Reading a nanobody interface on a nematode receptor domain

The target is a nuclear receptor ligand-binding domain protein from Meloidogyne enterolobii, a root-knot nematode. Its site is a mostly helical surface with an adjoining loop. The binder is a 112-residue nanobody, numbered sequentially along its chain. Every structure and outcome here is a computer prediction, not a measurement.

Target sequence: MHAFNDLDDIFLKGPILFEEIISSNFNIFRLLDNFSPNPIPITFDKLKSRETSTENEGKFNNRYHKYLLVDRLLCVGIAKSMPVFEKLTLSDQIAHLRQICRLFTSFTNTYLAWELGSETWTRKDFVMPALGFKNNSEYAHDEELLNWADYSFTKSVVHFKRVALTSVEFALLIAIIFTKSDAEGMSPEGKELLYNESVKYTNILLRYNQRRLGLIEGAQRLDECFRLINRSIENEYTFRSIVSHQLKYYSLGVLYYFKCPDFFNKILEKTD

Starting nanobody: EVQLVESGGGLVQAGGSLRLSCVASGIISISGFMAWYRQPPGNERDWVATIAITETVYADSVKGRFTVSRDNAKNTLYLQMNSLEPEDTATYYCWDLFRDIWGQGTLVTVSS

Folding the sequences together gives this model.
Amino acid sequence: MHAFNDLDDIFLKGPILFEEIISSNFNIFRLLDNFSPNPIPITFDKLKSRETSTENEGKFNNRYHKYLLVDRLLCVGIAKSMPVFEKLTLSDQIAHLRQICRLFTSFTNTYLAWELGSETWTRKDFVMPALGFKNNSEYAHDEELLNWADYSFTKSVVHFKRVALTSVEFALLIAIIFTKSDAEGMSPEGKELLYNESVKYTNILLRYNQRRLGLIEGAQRLDECFRLINRSIENEYTFRSIVSHQLKYYSLGVLYYFKCPDFFNKILEKTD
Amino acid sequence: EVQLVESGGGLVQAGGSLRLSCVASGIISISGFMAWYRQPPGNERDWVATIAITETVYADSVKGRFTVSRDNAKNTLYLQMNSLEPEDTATYYCWDLFRDIWGQGTLVTVSS
């Protein structure tokens, strides 16, 4: 069994399977200082680097793959911290994670953009996928690609601005996402365990909103919260269209250069 | 495949009653969290009720007139609509919050 002691081990030693990460003692939350860029003052040189990065966006690169890997590792870490997850068989854990990793990515990136006050998906290193596609001369005339990018990375944020989730609502919706019980390939027993847990979190969310807003408006708020999950599912489907389109522009050599492992490719596959 | 199928709509006189059904098909049961919505002609979908495990919450416009019930043996959610008014004219939909599936809708027309 391969030991994963830090992010460089995971990133440099690929390919990495869900089974290996799940079975290891790896805990991304013990690496928070090394993993998430802390806020630092923006300097003139960093502003120029941001402009260069934006100019080069519109296709996947190692920096984007690294952020995607981070999201996957966060997803595994959160799942392993939930009591219901350890009750699942390894096979059910893998099937479950394949479904929820992409939904988690879509939901959290959209929330983060709204929380940061951005109108579009924005990473801390200022990567803005929608802007990168728009500014890339190879894609400037591709209306279909630009529409997908706008839908996935920009229009999604509008819904989060409208709803304006509290941090408690966000946390409970994450728990609900992590207890979705409809993953293809899960056993009936695994689906039942996840369903029962999801009901508990949903009831807590309902009560939290009813206490704040009253019985009627709290129930309507619950429906609005679930619509954000649904929008994030649609977002993920559109993202797959972007990826499929982008594969037409990459040679096999470029695809092999990305050592972001089967882990990335499995999320992009039809396993969901 | 999972589907929700509404039925029981029709034409009714003001003051009358109808009972709508929402049946889940496929290998699933009705989830613990469901909702009823309605779409008046030419308008957006309006919230009617949210059904939770231990309670149902109704919109003010239908409270006291509409009642939700379940029959788990038949995998069916019901909407009993009494004292119908012309303003209740709409296509009625059920929604499974967990699975994000909507039925096709059933039309209710209330004539004066």

Each trial mutates the nanobody in the best design so far and is compared with that design.

1. Q: What does valine 57 to tyrosine do in CDR2? A: It scores far above the starting design and is kept. Valine rests against target Ile216 and Ala219. Tyrosine holds both, reaches target Leu215, and hydrogen bonds to target Arg207 and Gln210. A ring with a polar tip seems well suited to this greasy patch and its polar rim.

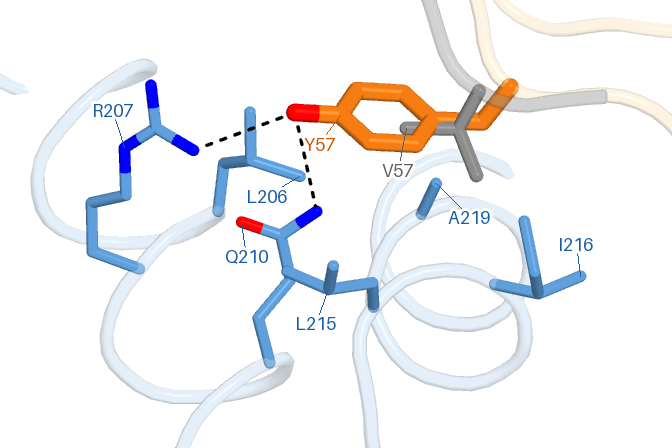
Valine 57 to tyrosine near target Arg207, Gln210 and Ile216, with the old side chain gray, the new one orange and target residues blue. Throughout, dashed lines are the polar contacts of just the one model drawn; the text counts only contacts that most of the models share.

2. Q: How does phenylalanine 33 to tyrosine fare in CDR1? A: It scores far below. Phenylalanine sits against target Thr202 and Leu222, whereas the variant cannot be placed reliably. The added hydroxyl may lack room or a partner there.

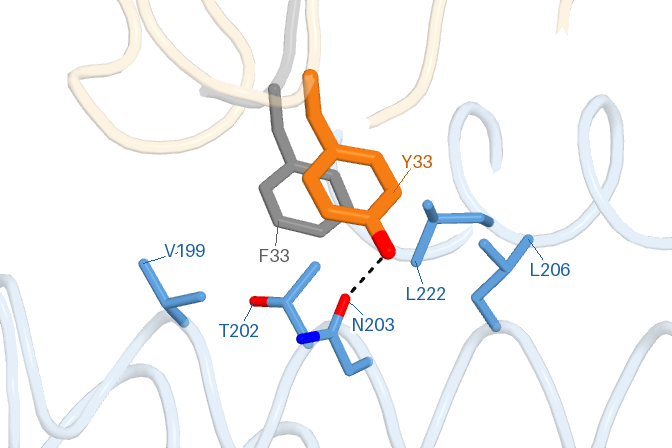
Phenylalanine 33 to tyrosine near target Thr202 and Leu222.

3. Q: What about tyrosine 57 to serine in CDR2 with tryptophan 95 to methionine in CDR3? A: The pair scores far below, and its binding position is uncertain. It removes the ring covering target Leu215, Ile216 and Ala219 and the one lying on target Asp223, Phe226 and Arg227. Either loss could be responsible.

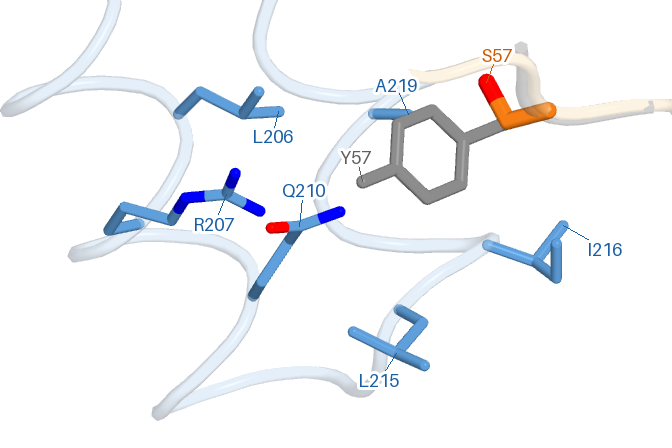
Tyrosine 57 to serine, overlaid on the earlier pose, near target Gln210 and Ile216.

4. Q: What follows from alanine 35 to lysine in CDR1? A: The variant scores far below. Alanine only grazes target Asp223. Lysine could in principle pair with that acid, but no dependable complex emerges, perhaps because the long chain is crowded.

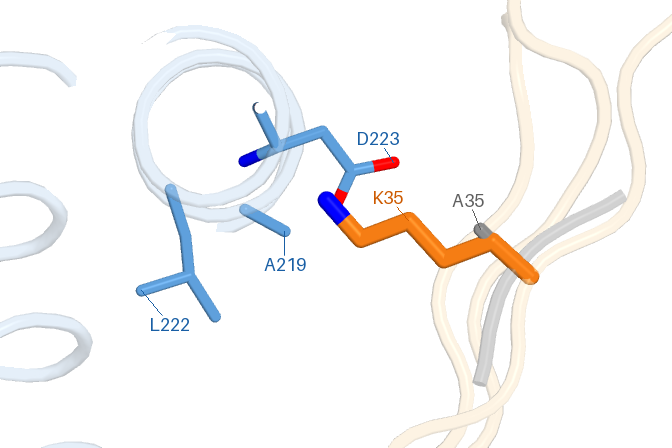
Alanine 35 to lysine, overlaid on the earlier pose, near target Leu222 and Asp223.

5. Q: How does phenylalanine 98 to tyrosine compare in CDR3? A: This mutation scores far below. Phenylalanine nestles among target Tyr195, Ser198, Val199, Thr202 and Phe226, while its backbone hydrogen bonds to target Lys180. Of these, tyrosine retains only Tyr195 and Ser198, suggesting that the hydroxyl shifts the ring out of its seat.

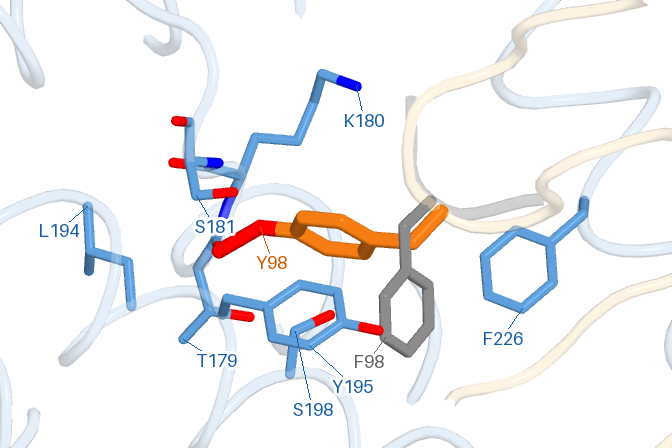
Phenylalanine 98 to tyrosine near target Tyr195, Ser198 and Phe226.

6. Q: And aspartate 100 to serine, also in CDR3? A: It scores above and carries forward. Aspartate hydrogen bonds to target Asn230 and touches target Ile233, while serine merely leans on Asn230. The contacts do not explain the gain, though shedding a partly buried charge might.

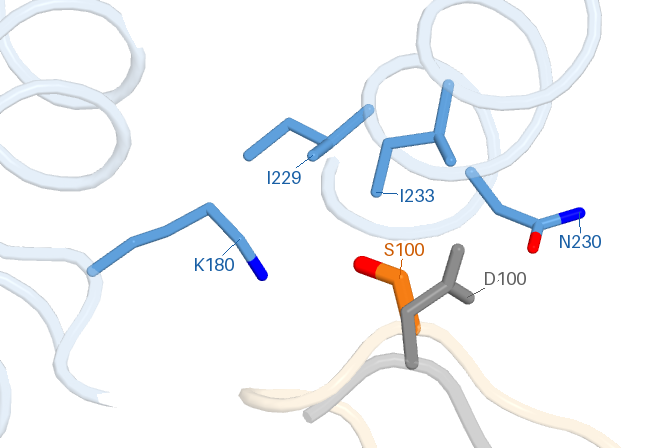
Aspartate 100 to serine near target Asn230 and Ile233.

7. Q: What comes of tyrosine 57 to tryptophan with leucine 97 to phenylalanine in CDR3? A: Together they score far below, leaving the pose in doubt. The binder's Tyr57 bonds to target Gln210, and its Leu97 fits against target Leu222, Asp223 and Phe226. Both replacements are bulkier, so either might overfill its space.

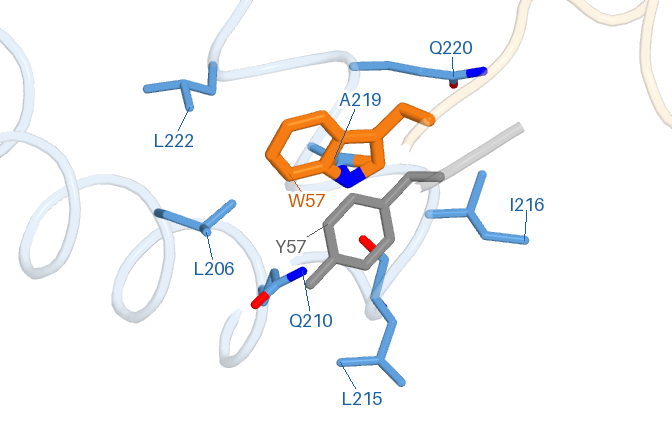
Tyrosine 57 to tryptophan near target Gln210, Leu215 and Ile216.

8. Q: How about phenylalanine 33 to histidine with tryptophan 95 to asparagine? A: This combination scores far below, without a trustworthy pose. The original rings cover target Thr202 and Leu222, and target Phe226, Arg227 and Asn230, respectively. Smaller, more polar groups probably cover these surfaces poorly.

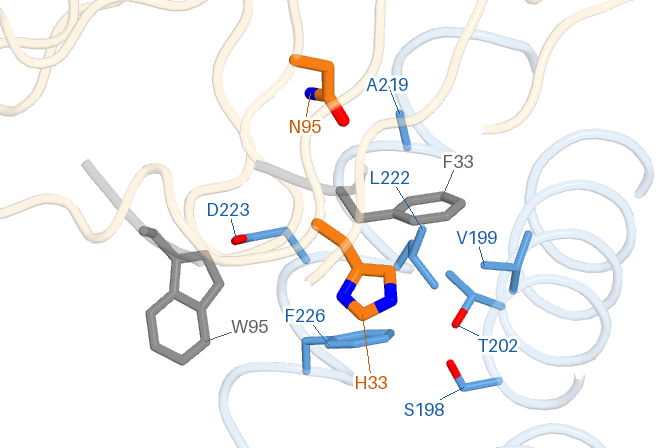
Phenylalanine 33 to histidine and tryptophan 95 to asparagine near target Thr202, Leu222 and Phe226.

9. Q: What happens with phenylalanine 33 to leucine and tryptophan 95 to tyrosine? A: The design scores far below and cannot be confidently placed. Leucine stays hydrophobic and tyrosine aromatic, so shape may matter around target Leu222 and Phe226, although the two effects cannot be separated.

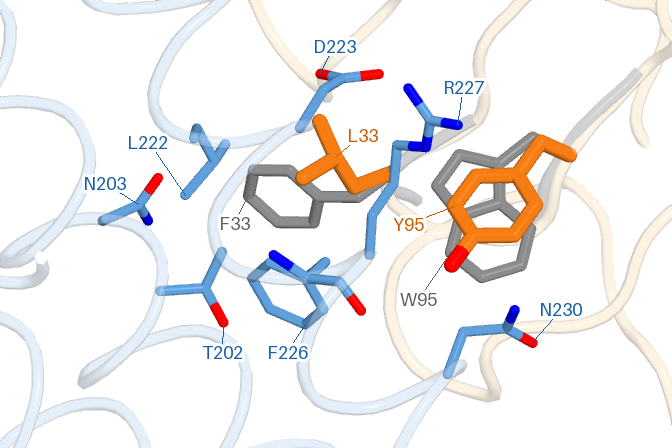
Phenylalanine 33 to leucine and tryptophan 95 to tyrosine, overlaid on the earlier pose, near target Leu222 and Phe226.

10. Q: Where do glycine 32 to lysine in CDR1 and phenylalanine 98 to leucine land? A: They score above, and both are kept. Lysine preserves glycine's backbone hydrogen bond to target Tyr195 and adds packing on target Val199. Leucine gives up target Ser198 but keeps phenylalanine's other partners, including the backbone bond to target Lys180. Added coverage or an easier fit could account for the gain.

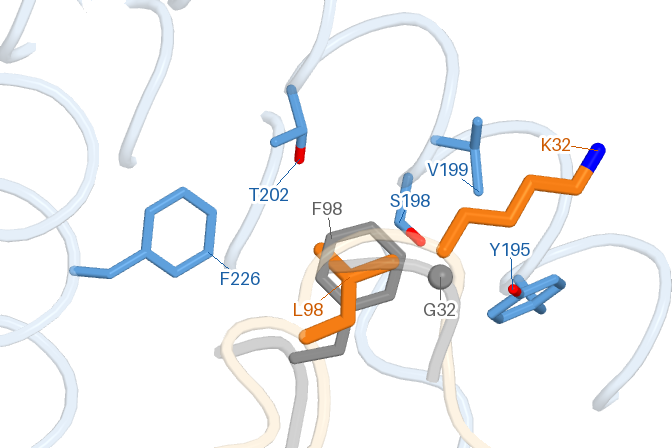
Glycine 32 to lysine and phenylalanine 98 to leucine near target Tyr195, Val199 and Phe226.

11. Q: What is the effect of leucine 97 to phenylalanine with serine 100 to methionine? A: The result scores below. Phenylalanine meets the same target residues as leucine. Serine by now hydrogen bonds to target Lys180, and methionine trades that bond for packing on target Ile176, Lys180 and Ile229. The lost bond or the added bulk may be the cost.

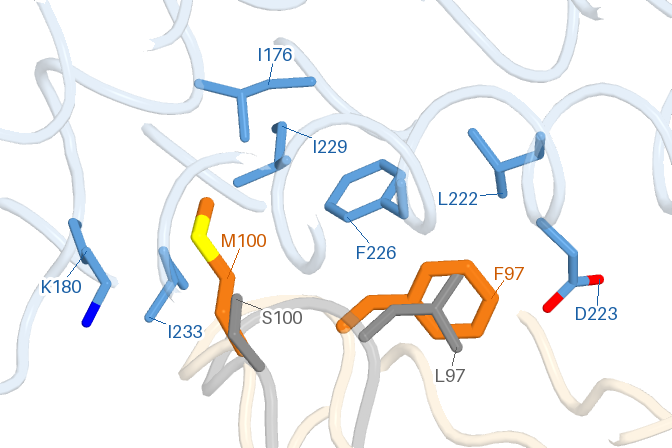
Leucine 97 to phenylalanine and serine 100 to methionine near target Lys180, Phe226 and Ile229.

12. Q: How do threonine 50 to isoleucine in CDR2 and leucine 98 to tyrosine perform? A: They score far below. Isoleucine touches target Ala219 and Gln220 but cannot make threonine's hydrogen bond to target Asp223. Tyrosine gains bonds to the backbone of target Thr179 and Ser181, yet leaves target Val199 and Thr202, as in trial 5. Either mutation could contribute.

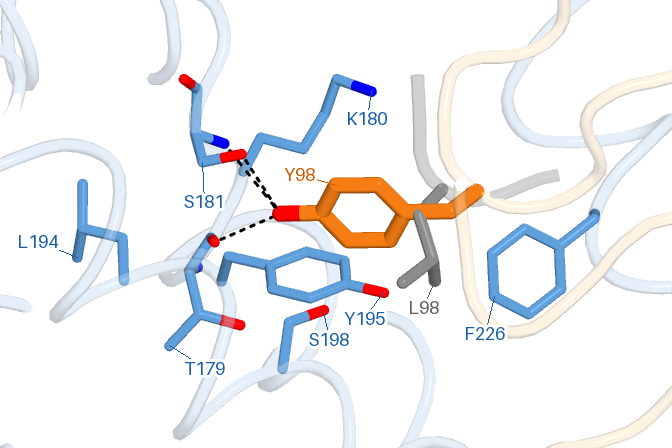
Leucine 98 to tyrosine near target Thr179, Ser181 and Tyr195.

13. Q: What about serine 29 to lysine in CDR1 with threonine 54 to aspartate in CDR2? A: The pair scores about level and is not kept. Neither position holds a lasting contact with the target before or after, so the new charges probably face solvent.

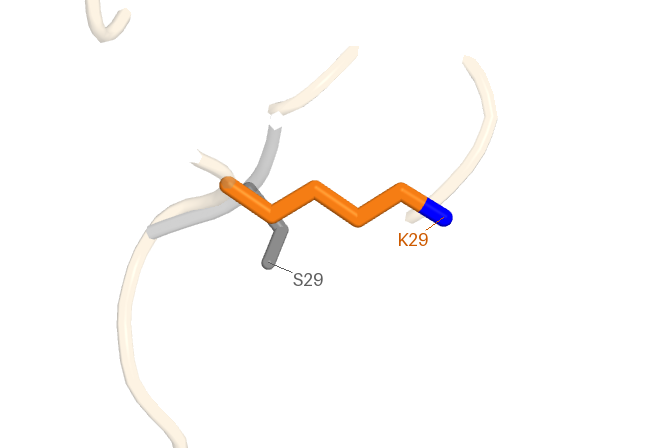
Serine 29 to lysine, with no target residue near enough to draw.

14. Q: What do glutamate 55 to aspartate in CDR2 and arginine 99 to lysine in CDR3 bring? A: They score much the same and are set aside. Aspartate forms a salt bridge with target Arg207, where glutamate has no stable contact. Lysine loses arginine's packing on target Tyr195 and just brushes target Lys180 and Asp182. The changes may cancel, or both may be minor.

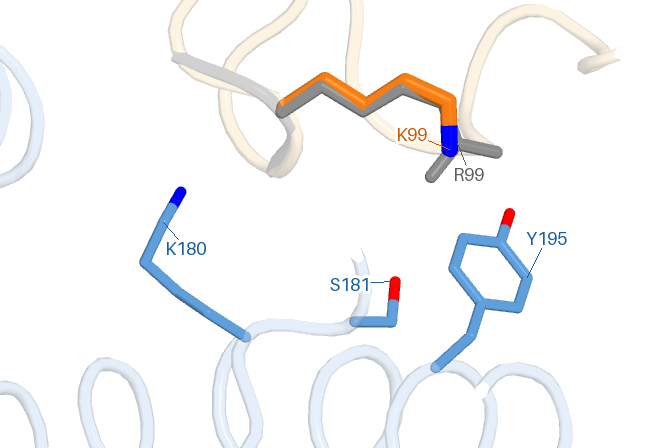
Arginine 99 to lysine near target Lys180 and Tyr195.

15. Q: How does lysine 32 to threonine fare alongside leucine 97 to phenylalanine? A: This version scores below. Threonine keeps the backbone bond to target Tyr195 but loses the packing on target Val199. Phenylalanine again adds no partner. All three variants carrying it fall short, but none tests it alone.

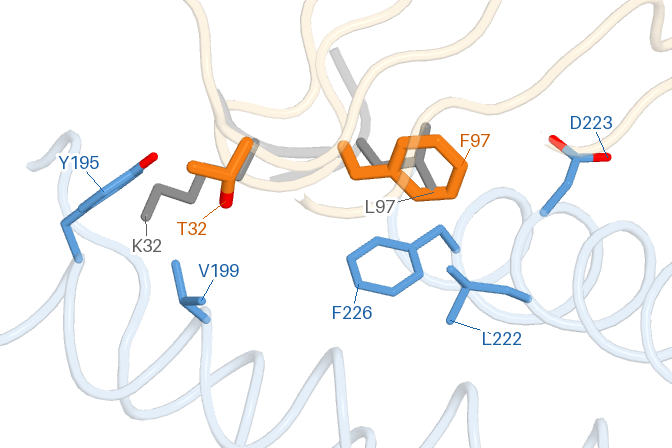
Lysine 32 to threonine and leucine 97 to phenylalanine near target Val199 and Phe226.

16. Q: And leucine 97 to methionine? A: It scores roughly even, so leucine stays. Both side chains lie against target Leu222, Asp223 and Phe226, suggesting that a flexible hydrophobic chain of similar size serves equally well.

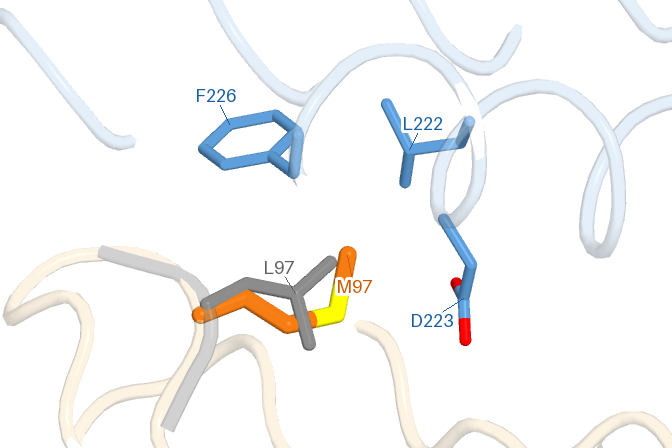
Leucine 97 to methionine near target Leu222, Asp223 and Phe226.

17. Q: What does isoleucine 30 to tryptophan do in CDR1? A: It scores about the same and is not adopted. Both residues only skim target Tyr195, so the larger ring apparently finds little extra surface to cover.

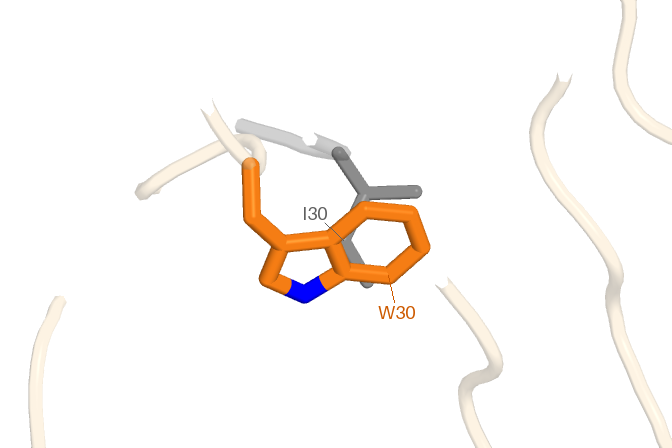
Isoleucine 30 to tryptophan, with the old binder overlaid on the new pose and no target residue near enough to draw.

The best design overall comes from trial 10. It combines glycine 32 to lysine, valine 57 to tyrosine, phenylalanine 98 to leucine and aspartate 100 to serine. It scores far above the start, and its interface is predicted with confidence.

Final nanobody: EVQLVESGGGLVQAGGSLRLSCVASGIISISKFMAWYRQPPGNERDWVATIAITETYYADSVKGRFTVSRDNAKNTLYLQMNSLEPEDTATYYCWDLLRSIWGQGTLVTVSS

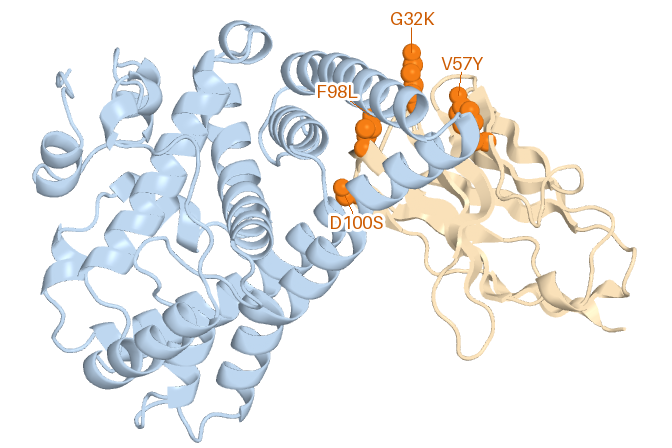
The final complex, with the target pale blue, the binder pale orange and the mutated side chains as orange spheres.

What does this target want? The predictions favor a closely fitted hydrophobic core: binder Phe33 on target Thr202 and Leu222, binder Trp95 and a leucine or methionine at 97 on target Phe226, and binder Leu98 against target Tyr195 and Val199. The clearest gain is tyrosine at binder position 57, covering target Leu215, Ile216 and Ala219 while bonding to target Gln210.

Around that core, they favor serine over aspartate at binder position 100 and, less certainly, lysine at 32. The best design also keeps hydrogen bonds from binder Tyr37 and Thr50 to target Asp223, and from the backbone of binder residues 32 and 98 to target Tyr195 and Lys180.

On the binder, the predictions argue against tyrosine at 33 or 98 and lysine at 35. Paired mutations also counsel caution over replacing Thr50, Tyr57 or Trp95, or putting phenylalanine at 97. The changes tried at 29, 30, 54, 55 and 99 bring no net predicted benefit.